Client: The target is a lysozyme from Bacteroidales, and the sequence may be only one domain of it. Lysozymes are enzymes that cut the sugar chains of bacterial cell walls.
Target sequence: MSFRIIATFVIFLFSMRVNAQTVMPSEPLSKTITVFELPPFERAVCCIKYYEGLHRKKDYPYVGYGHRLQPGERYSSEMTATESESLLRKDLKELCSLFRPYGKDSLLLAALAYNIGAYKLLGLKDKYPKSTILKKLDSENRNIKNDYVKYCHWRGKKIASIERRRYAEFILLFDS
Starting binder, a 70-residue minibinder: DEEEEYEKEFIQDTEGFYKGLQEIKRLMKKIKKLIEERGDDPDDEEINKAKKKVILIAMLLNRFLQKDKQ

Folding the sequences together gives this model.
């Protein structure tokens, strides 16, 4: 079955379904696809699209699915969903490349960095210490769940919806 | 009522949400293992029962996620 055929089925966890249409299936179980059946990169794209949503003019300086405009970029606040996903995929691939030294953890790190910025993980002299996540991974210690889910604060407060996002990202993308 | 039991366990708080995700992941691994051992028989009751549980839990977690949008 080709990936295009699979992508046309319902994806329950991160689908954009209307709540009133969500029902318990009685028979078509073999035809139903969850996000867990997608390739890992596609899981990350779905997860980011769901949590970021399509940004509009009011979300300046963010466009698309949470892309922060950089100097000289000309992306519109009115990008289509298709254009926005293309930009998201480009950004995510670049972040995966940046974290390539971390092997099978690169996609999880890329998904986190997409939301919080890569330098909060990598460190930046005089601004950010290297993250505990990366320090552990450098030492071949992959017990990083608790460190990962701690990235859930806004203005010093723990935000429960962000914490749930971190748990979802970790379950979907952490390759144990 | 299986749905009512899952609602109580999985969609009350963040701990429940994480448990629901873990259970789906566990069930997906179980389904894969059963298919490898038995073949993908559409009439296999144990495989079908596990698939039904995955769909039920996924639908409940999706409902919870819709409430979570801010």
């Amino acid at each position: 079955m080709s990936f295009r055929i699979i992508a046309t089925f319902v994806i329950f966890l991160f689908s954009m379904r209307v709540n009133a249409q969500t029902v318990m299936p009685s028979e078509p179980l073999s035809k139903t696809i969850t996000v867990f059946e997608l390739p890992p990169f596609e899981r990350a794209v779905c997860c980011i699209k769901y949590y970021e949503g399509l940004h509009r003019k009011k979300d300046y300086p963010y466009v698309g699915y949470g892309h922060r405009l950089q100097p000289g970029e000309r992306y519109s606040s009115e990008m289509t969903a298709t254009e926005s996903e293309s930009l998201l995929r480009k950004d995510l691939k670049e972040l995966c490349s940046l974290f390539r030294p971390y092997g099978k953890d690169s996609l999880l790190l890329a998904a986190l960095a997409y939301n919080i910025g890569a330098y909060k993980l990598l460190g930046l002299k005089d601004k950010y210490p290297k993250s505990t996540i990366l320090k552990k991974l450098d030492s071949e210690n992959r017990n990083i769940k608790n460190d990962y889910v701690k990235y859930c604060h806004w203005r010093g407060k723990k935000i429960a919806s962000i914490e749930r996002r971190r748990y979802a990202e970790f379950i979907l993308l952490f390759d144990s | 009522d299986e749905e009512e039991e899952y609602e109580k366990e999985f969609i009350q708080d963040t701990e429940g949400f994480y448990k629901g995700l873990q259970e789906i992941k566990r069930l997906m691994k179980k389904i894969k293992k059963l298919i490898e051992e038995r073949g993908d028989d559409p009439d296999d009751e144990e495989i079908n029962k596990a698939k039904k549980k995955v769909i039920l839990i996924a639908m409940l977690l999706n409902r919870f996620l819709q409430k979570d949008k801010q």
What does the site look like?

Consultant: It is mostly greasy, with a few charges. One stretch of the target runs from I5 to F14 and is rich in I, F, V and L. Beside it lie L29, S30, F36 and E37, the tyrosines Y50 and Y51, and a helix carrying E163, R164, Y167, A168 and I171. The binder meets this surface with its helices 2 and 3. In the starting pose, binder Y18 and L21 cover target I171, while binder D68 forms a salt bridge with target R164. Everything here, structures and outcomes alike, comes from computed predictions, not from binding measured in a laboratory.

Client: The first round makes three swaps: Y18R on helix 2, with K51L and D68N on helix 3. What happens?

Consultant: The set is predicted to be severely damaging, so the parent sequence stays as it is. Y18 packs against the target's K145, Y167 and I171, K51 rests on L29, and D68 pairs with R164. With the swaps in, the model finds no reliable placement for the binder, so there are no new contacts to read. One likely factor is charge: R18 puts a positive group near K145, and N68 cannot form a salt bridge. The three swaps can't be separated.

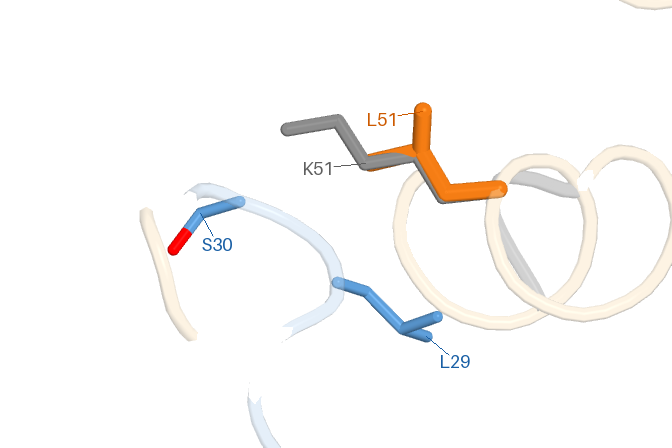
K51L near target L29 and S30, with the old side chain in gray, the new one in orange and target residues in blue; the variant is laid onto the earlier design's pose. Throughout, dashed lines are the polar contacts of just the one model drawn; the discussion ignores those that don't recur across predictions.

Client: The next round pairs R63T with D68Y, both on helix 3. Does the binder gain or lose?

Consultant: It loses heavily: the pair is expected to hurt binding a great deal, and the parent sequence is unchanged. R63 has no lasting contact with the target, whereas D68 packs on S161 and holds R164 through opposite charges. The variant's pose is too uncertain to interpret. Tyrosine has no negative charge to offer R164, which may matter here, though R63T could also contribute.

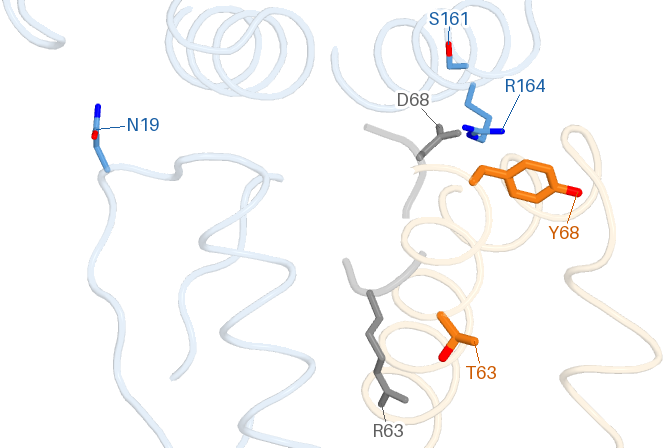
D68Y and R63T, shown with target N19, S161 and R164.

Client: Now two larger aromatics on helix 3, L61F and F64W. How do they fare?

Consultant: Together they are predicted to diminish binding sharply, and neither is kept. In the parent sequence, L61 packs on target L13 and F64 lies against target R164. Afterwards the predicted complex has no dependable arrangement. Both swaps add bulk, so crowding is a reasonable suspicion, but the round doesn't show which one is responsible.

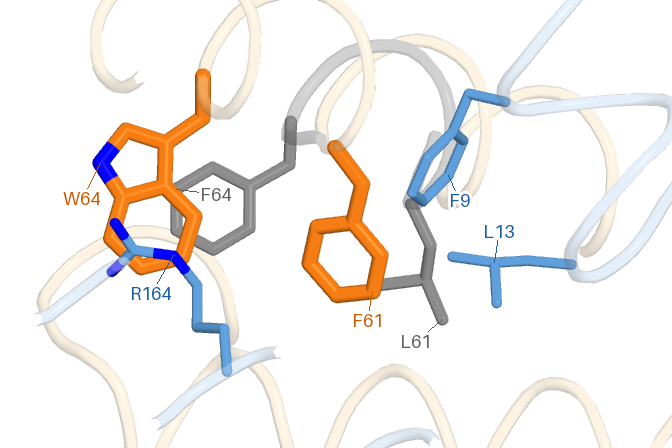
L61F and F64W, shown with target F9, L13 and R164.

Client: What about F17W on helix 2 with L65Y on helix 3?

Consultant: This pair is predicted to be highly damaging, and the parent sequence stands. F17 packs on target R164. L65 touches F14 and Y50, and its backbone also hydrogen-bonds to Y50. None of this can be traced in the variant, because the model is unsure where the binder sits. Extra size at both positions may be hard to accommodate, though that is only an inference.

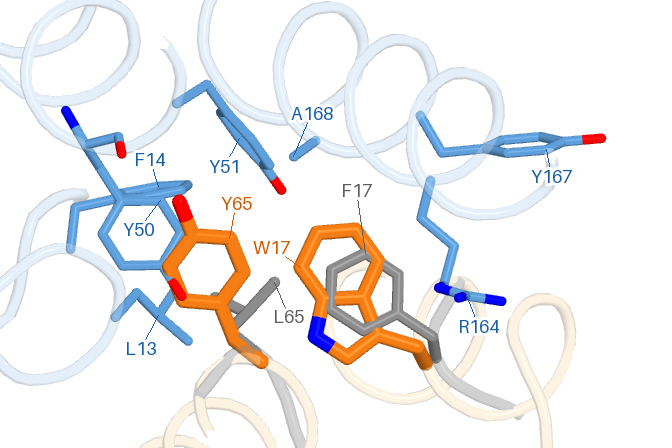
L65Y and F17W near target L13, F14, Y50, Y51, R164, Y167 and A168, with the variant laid onto the earlier design's pose.

Client: The next round stays on helix 2, with L21A and M28F. What is the outcome?

Consultant: A large loss is expected, so both swaps are dropped. L21 fills a greasy patch made by target L13, A168 and I171, and M28 packs on E37. The model gives no trustworthy pose for the double variant. Alanine covers much less greasy surface than leucine, a plausible part of the problem, but M28F is never tested apart from it.

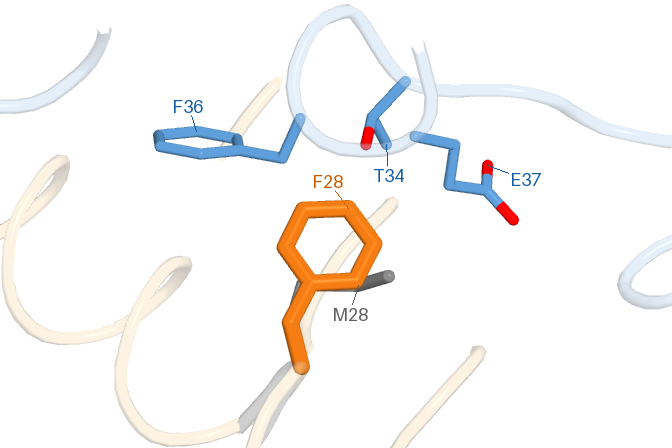
M28F near target T34, F36 and E37, with the variant laid onto the earlier design's pose.

Client: And A58P together with D68N, both on helix 3?

Consultant: The pair is predicted to be strongly damaging, and the parent sequence doesn't change. A58 is a small residue against target F12, and D68 is the salt-bridge partner of R164. Once more the binder's position can't be predicted with confidence. Proline tends to disrupt a helix when placed within it, which could be enough to upset this surface, but D68N comes along too and may share the blame.

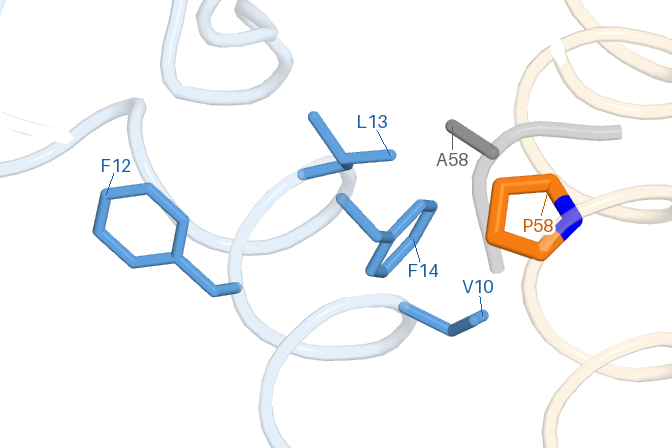
A58P, shown with target V10, F12, L13 and F14.

Client: Next come two trims to valine, F17V on helix 2 and L56V on helix 3. Do they work?

Consultant: No, the combination is expected to hurt badly, and it isn't carried forward. F17 packs on target R164, while L56 has no steady contact with the target. The variant yields no settled interface. Valine gives R164 a smaller, non-aromatic surface, which may weaken that contact. L56V could matter in some other way that the contacts don't reveal.

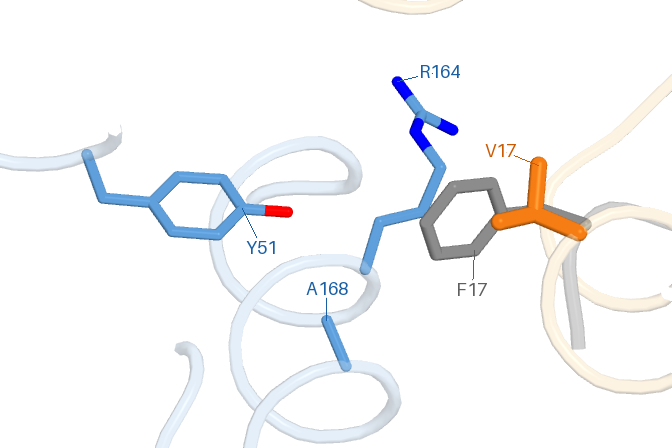
F17V near target Y51, R164 and A168, with the variant laid onto the earlier design's pose.

Client: Another round on helix 3 has three swaps: N62I, L65V and Q66Y. What do the predictions say?

Consultant: They point to a steep drop in binding, so the parent sequence remains. N62 lies at the edge of target F12, L13 and F14, and Q66 only grazes Y50. L65 is the firmer contact, on F14 and Y50. The new complex can't be placed reliably. Two polar side chains are replaced by bulkier ones, which may suit their positions poorly, but the three effects are tangled together.

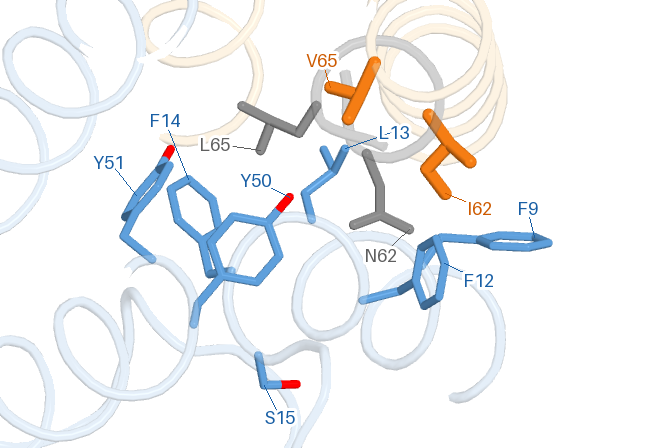
N62I and L65V, shown with target F9, F12, L13, F14, S15, Y50 and Y51.

Client: Now I24V on helix 2, with L65E and Q66E on helix 3. Where does that lead?

Consultant: This set is predicted to boost binding, and all three swaps join the parent sequence. V24 still packs on target F36. E65 touches Y50, Y51 and R164 and adds a salt bridge with R164, while E66 hydrogen-bonds to Y50. The pose shifts: K69 gains a hydrogen bond to the backbone of Y50, but T14 loses one to R164. A negative charge beside the positive R164 is the likeliest benefit, though the swaps arrive together.

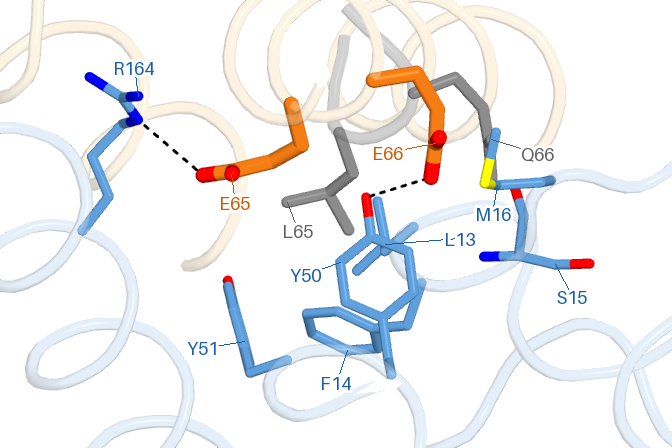
L65E and Q66E, shown with target L13, F14, S15, M16, Y50, Y51 and R164.

Client: From that parent sequence, the next round tries V24F and K25F on helix 2, plus A58T on helix 3. Is it an advance?

Consultant: It is predicted to be very damaging, so all three are left out. V24 and K25 both pack on target F36, K25 also hydrogen-bonds to the backbone of I171, and A58 sits against F12. The model loses its grip on the pose. A phenylalanine side chain can't make K25's hydrogen bond, which is one possible reason among three swaps.

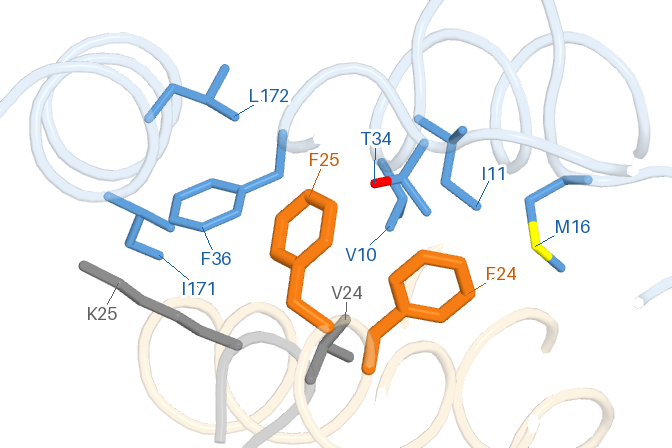
K25F and V24F, shown with target V10, I11, M16, T34, F36, I171 and L172.

Client: What do K25R and E65D do, each keeping its charge?

Consultant: The pair is expected to hurt, plainly but not catastrophically, and the parent sequence is kept. R25 holds F36 and the hydrogen bond to the backbone of I171, and also packs on I171. D65 keeps the salt bridge with R164 and bonds to Y50, but no longer packs on Y50 and Y51. N62 also loses F12 as the pose moves. Aspartate is shorter than glutamate, so reduced reach may explain the loss at 65.

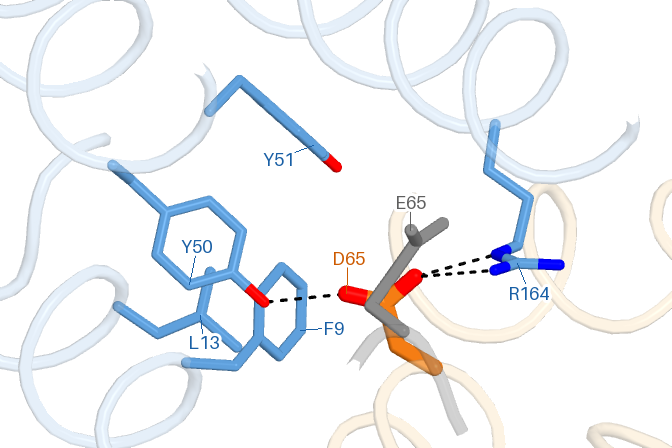
E65D, shown with target F9, L13, Y50, Y51 and R164.

Client: K25R returns, this time with F64V on helix 3. Better or worse?

Consultant: Better: the pair is predicted to be advantageous, and both swaps enter the parent sequence. R25 packs on F36 and I171, though without the earlier hydrogen bond to I171. V64 still packs on R164 despite its smaller size. The shifted pose lets T14 pack on A160 and hydrogen-bond to E163, while D68 no longer packs on R164. Less bulk at 64 may ease the fit, but neither swap can claim the gain alone.

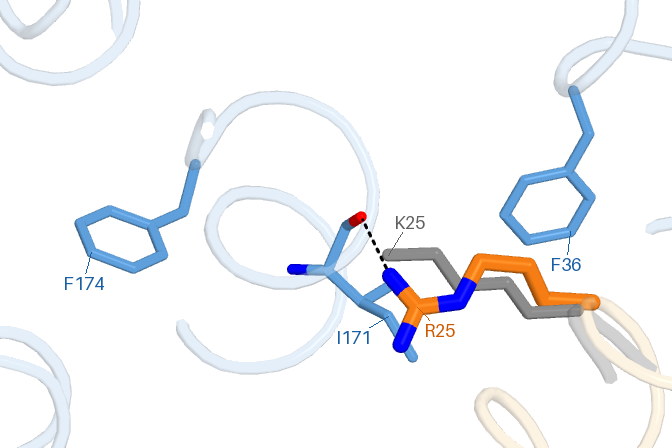
K25R, shown with target F36, I171 and F174.

Client: Next, three swaps on helix 3: I55V, A58G and D68H. How does the binder respond?

Consultant: Binding is predicted to diminish clearly, and the parent sequence holds. I55 and A58 have little contact with the target in this pose, and V55 and G58 have hardly any either. The visible change is at 68, where histidine packs on R164 and hydrogen-bonds to it but gives up aspartate's salt bridge. Losing that charge pairing is a likely cost, though the other two swaps may add to it.

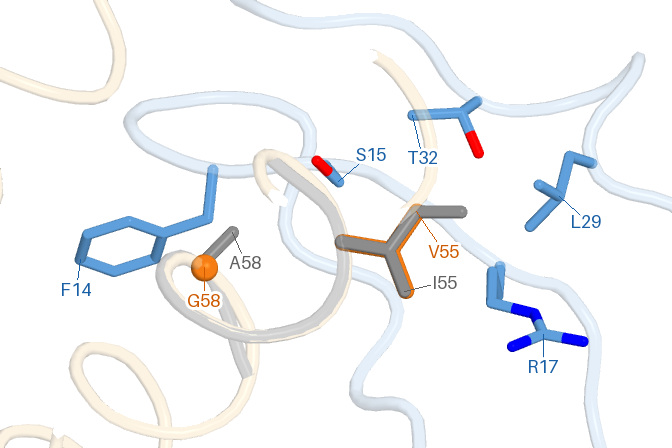
I55V and A58G near target F14, S15, R17, L29 and T32, with the old binder laid onto the new pose.

Client: T14P sits near the start of helix 2, and N62Q is on helix 3. What does this round bring?

Consultant: A gain: the two swaps are predicted to boost binding and are carried forward. P14 keeps T14's packing on A160, E163, R164 and Y167 but loses the hydrogen bond to E163. Q62 gives up packing on L13 and hydrogen-bonds to the backbone of V10. The pose also shifts, with K32 reaching the backbone of T32 and I35 packing on S30. Glutamine's longer polar side chain may help it reach V10, but the credit is shared.

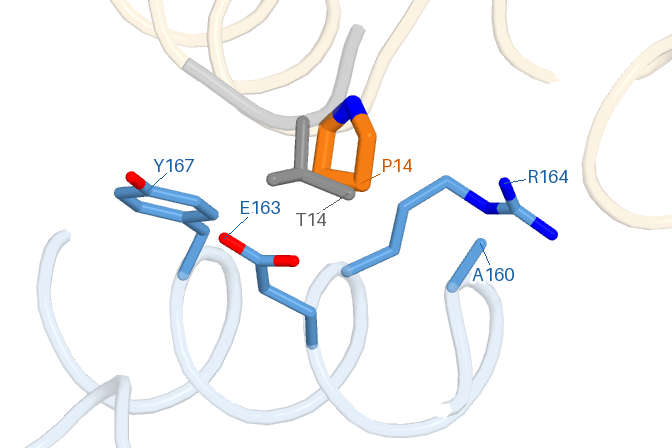
T14P, shown with target A160, E163, R164 and Y167.

Client: And V24I with E66K?

Consultant: This one is predicted to be tolerated, with binding about level. It brings no improvement, so the parent sequence stays. Residue 24 has no firm contact with the target before or after. E66 only brushes N19, and K66 loses even that, while K32 picks up packing on E37. With so little contact at stake, a neutral result is unsurprising.

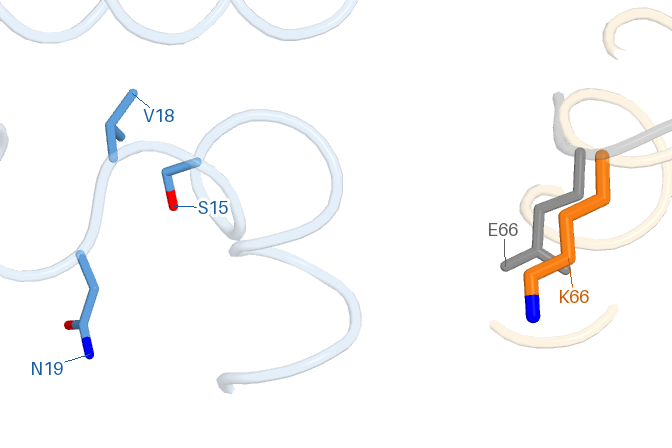
E66K, shown with target S15, V18 and N19.

Client: The next round leaves the interface: K8E on helix 1 and I11G in the loop after it. Does it matter?

Consultant: It does: the pair is predicted to be advantageous, and both swaps are adopted. Neither position touches the target in either version. Yet the pose shifts, and F17 now packs on F9, V24 on L13 and K32 on E37. The contacts don't say how such distant swaps produce this, and any effect on the binder's own fold would be a guess.

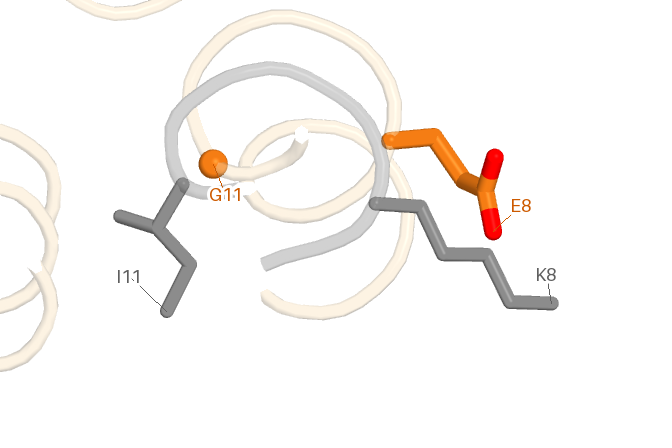
K8E and I11G, with no target residue close enough to be drawn.

Client: Then D40L in a loop, with M59T and Q62Y on helix 3. What is the verdict?

Consultant: The set is expected to hurt, by a clear margin, and none of it is kept. L40 loses D40's hydrogen bond to S30, and T59 loses M59's packing on M24. Y62 gives up hydrogen bonds to the backbones of I6 and V10, along with packing on I6, A7, F9 and V10. Contacts by V24, V54 and E65 fade too. Losing polar partners at 40 and 62 probably contributes, but the shares are unknown.

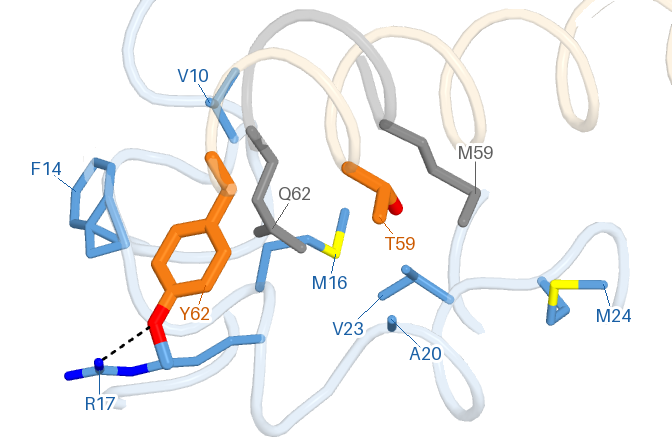
Q62Y and M59T, shown with target V10, F14, M16, R17, A20, V23 and M24.

Client: Which sequence stands as the overall best?

Consultant: The parent sequence that includes K8E and I11G, predicted to be far better than the starting design. It also carries T14P, I24V, K25R, N62Q, F64V, L65E and Q66E.
Final sequence: DEEEEYEEEFGQDPEGFYKGLQEVRRLMKKIKKLIEERGDDPDDEEINKAKKKVILIAMLLQRVEEKDKQ

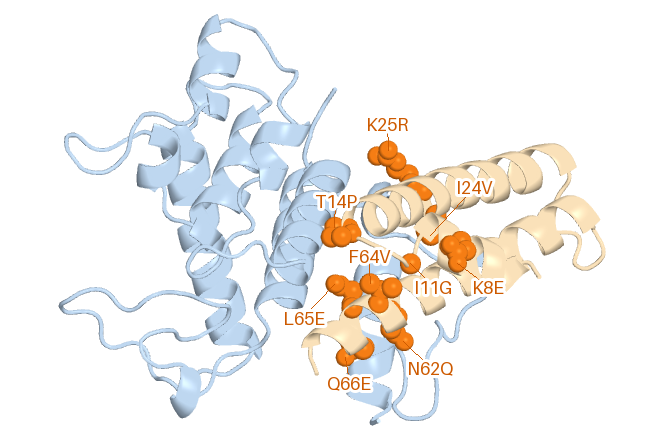
The whole final complex, with the target in pale blue, the binder in pale orange and the side chains that differ from the start as orange spheres.

Client: What does this target want from a binder?

Consultant: The predictions favor acids facing target R164. At binder position 65, glutamate does best: L is replaced in a winning set, Y and V appear in losing ones, and the shorter D accompanies a loss. At 68, aspartate is the safe choice, since N, Y and H all appear only in losing sets.

On helix 2, keep the greasy face: F17 on F9 and R164, Y18 on K145, Y167 and I171, and L21 on A168 and I171. Position 14 accepts proline, 24 suits V or I, and 25 favors a long basic side chain near F36 and I171. K32 pairs with E37.

On helix 3, Q62 serves the backbones of I6 and V10, A58 is best left as it is, since P, T and G there all appear in losing sets, and V64 is enough against R164. Position 66 seems forgiving between E and K.

Avoid added bulk at 17, 24, 61 and 64, and avoid removing charge at 68. Most of these lessons come from swaps made together, so each is a lead to test singly, and whether any of these designs truly binds is unknown.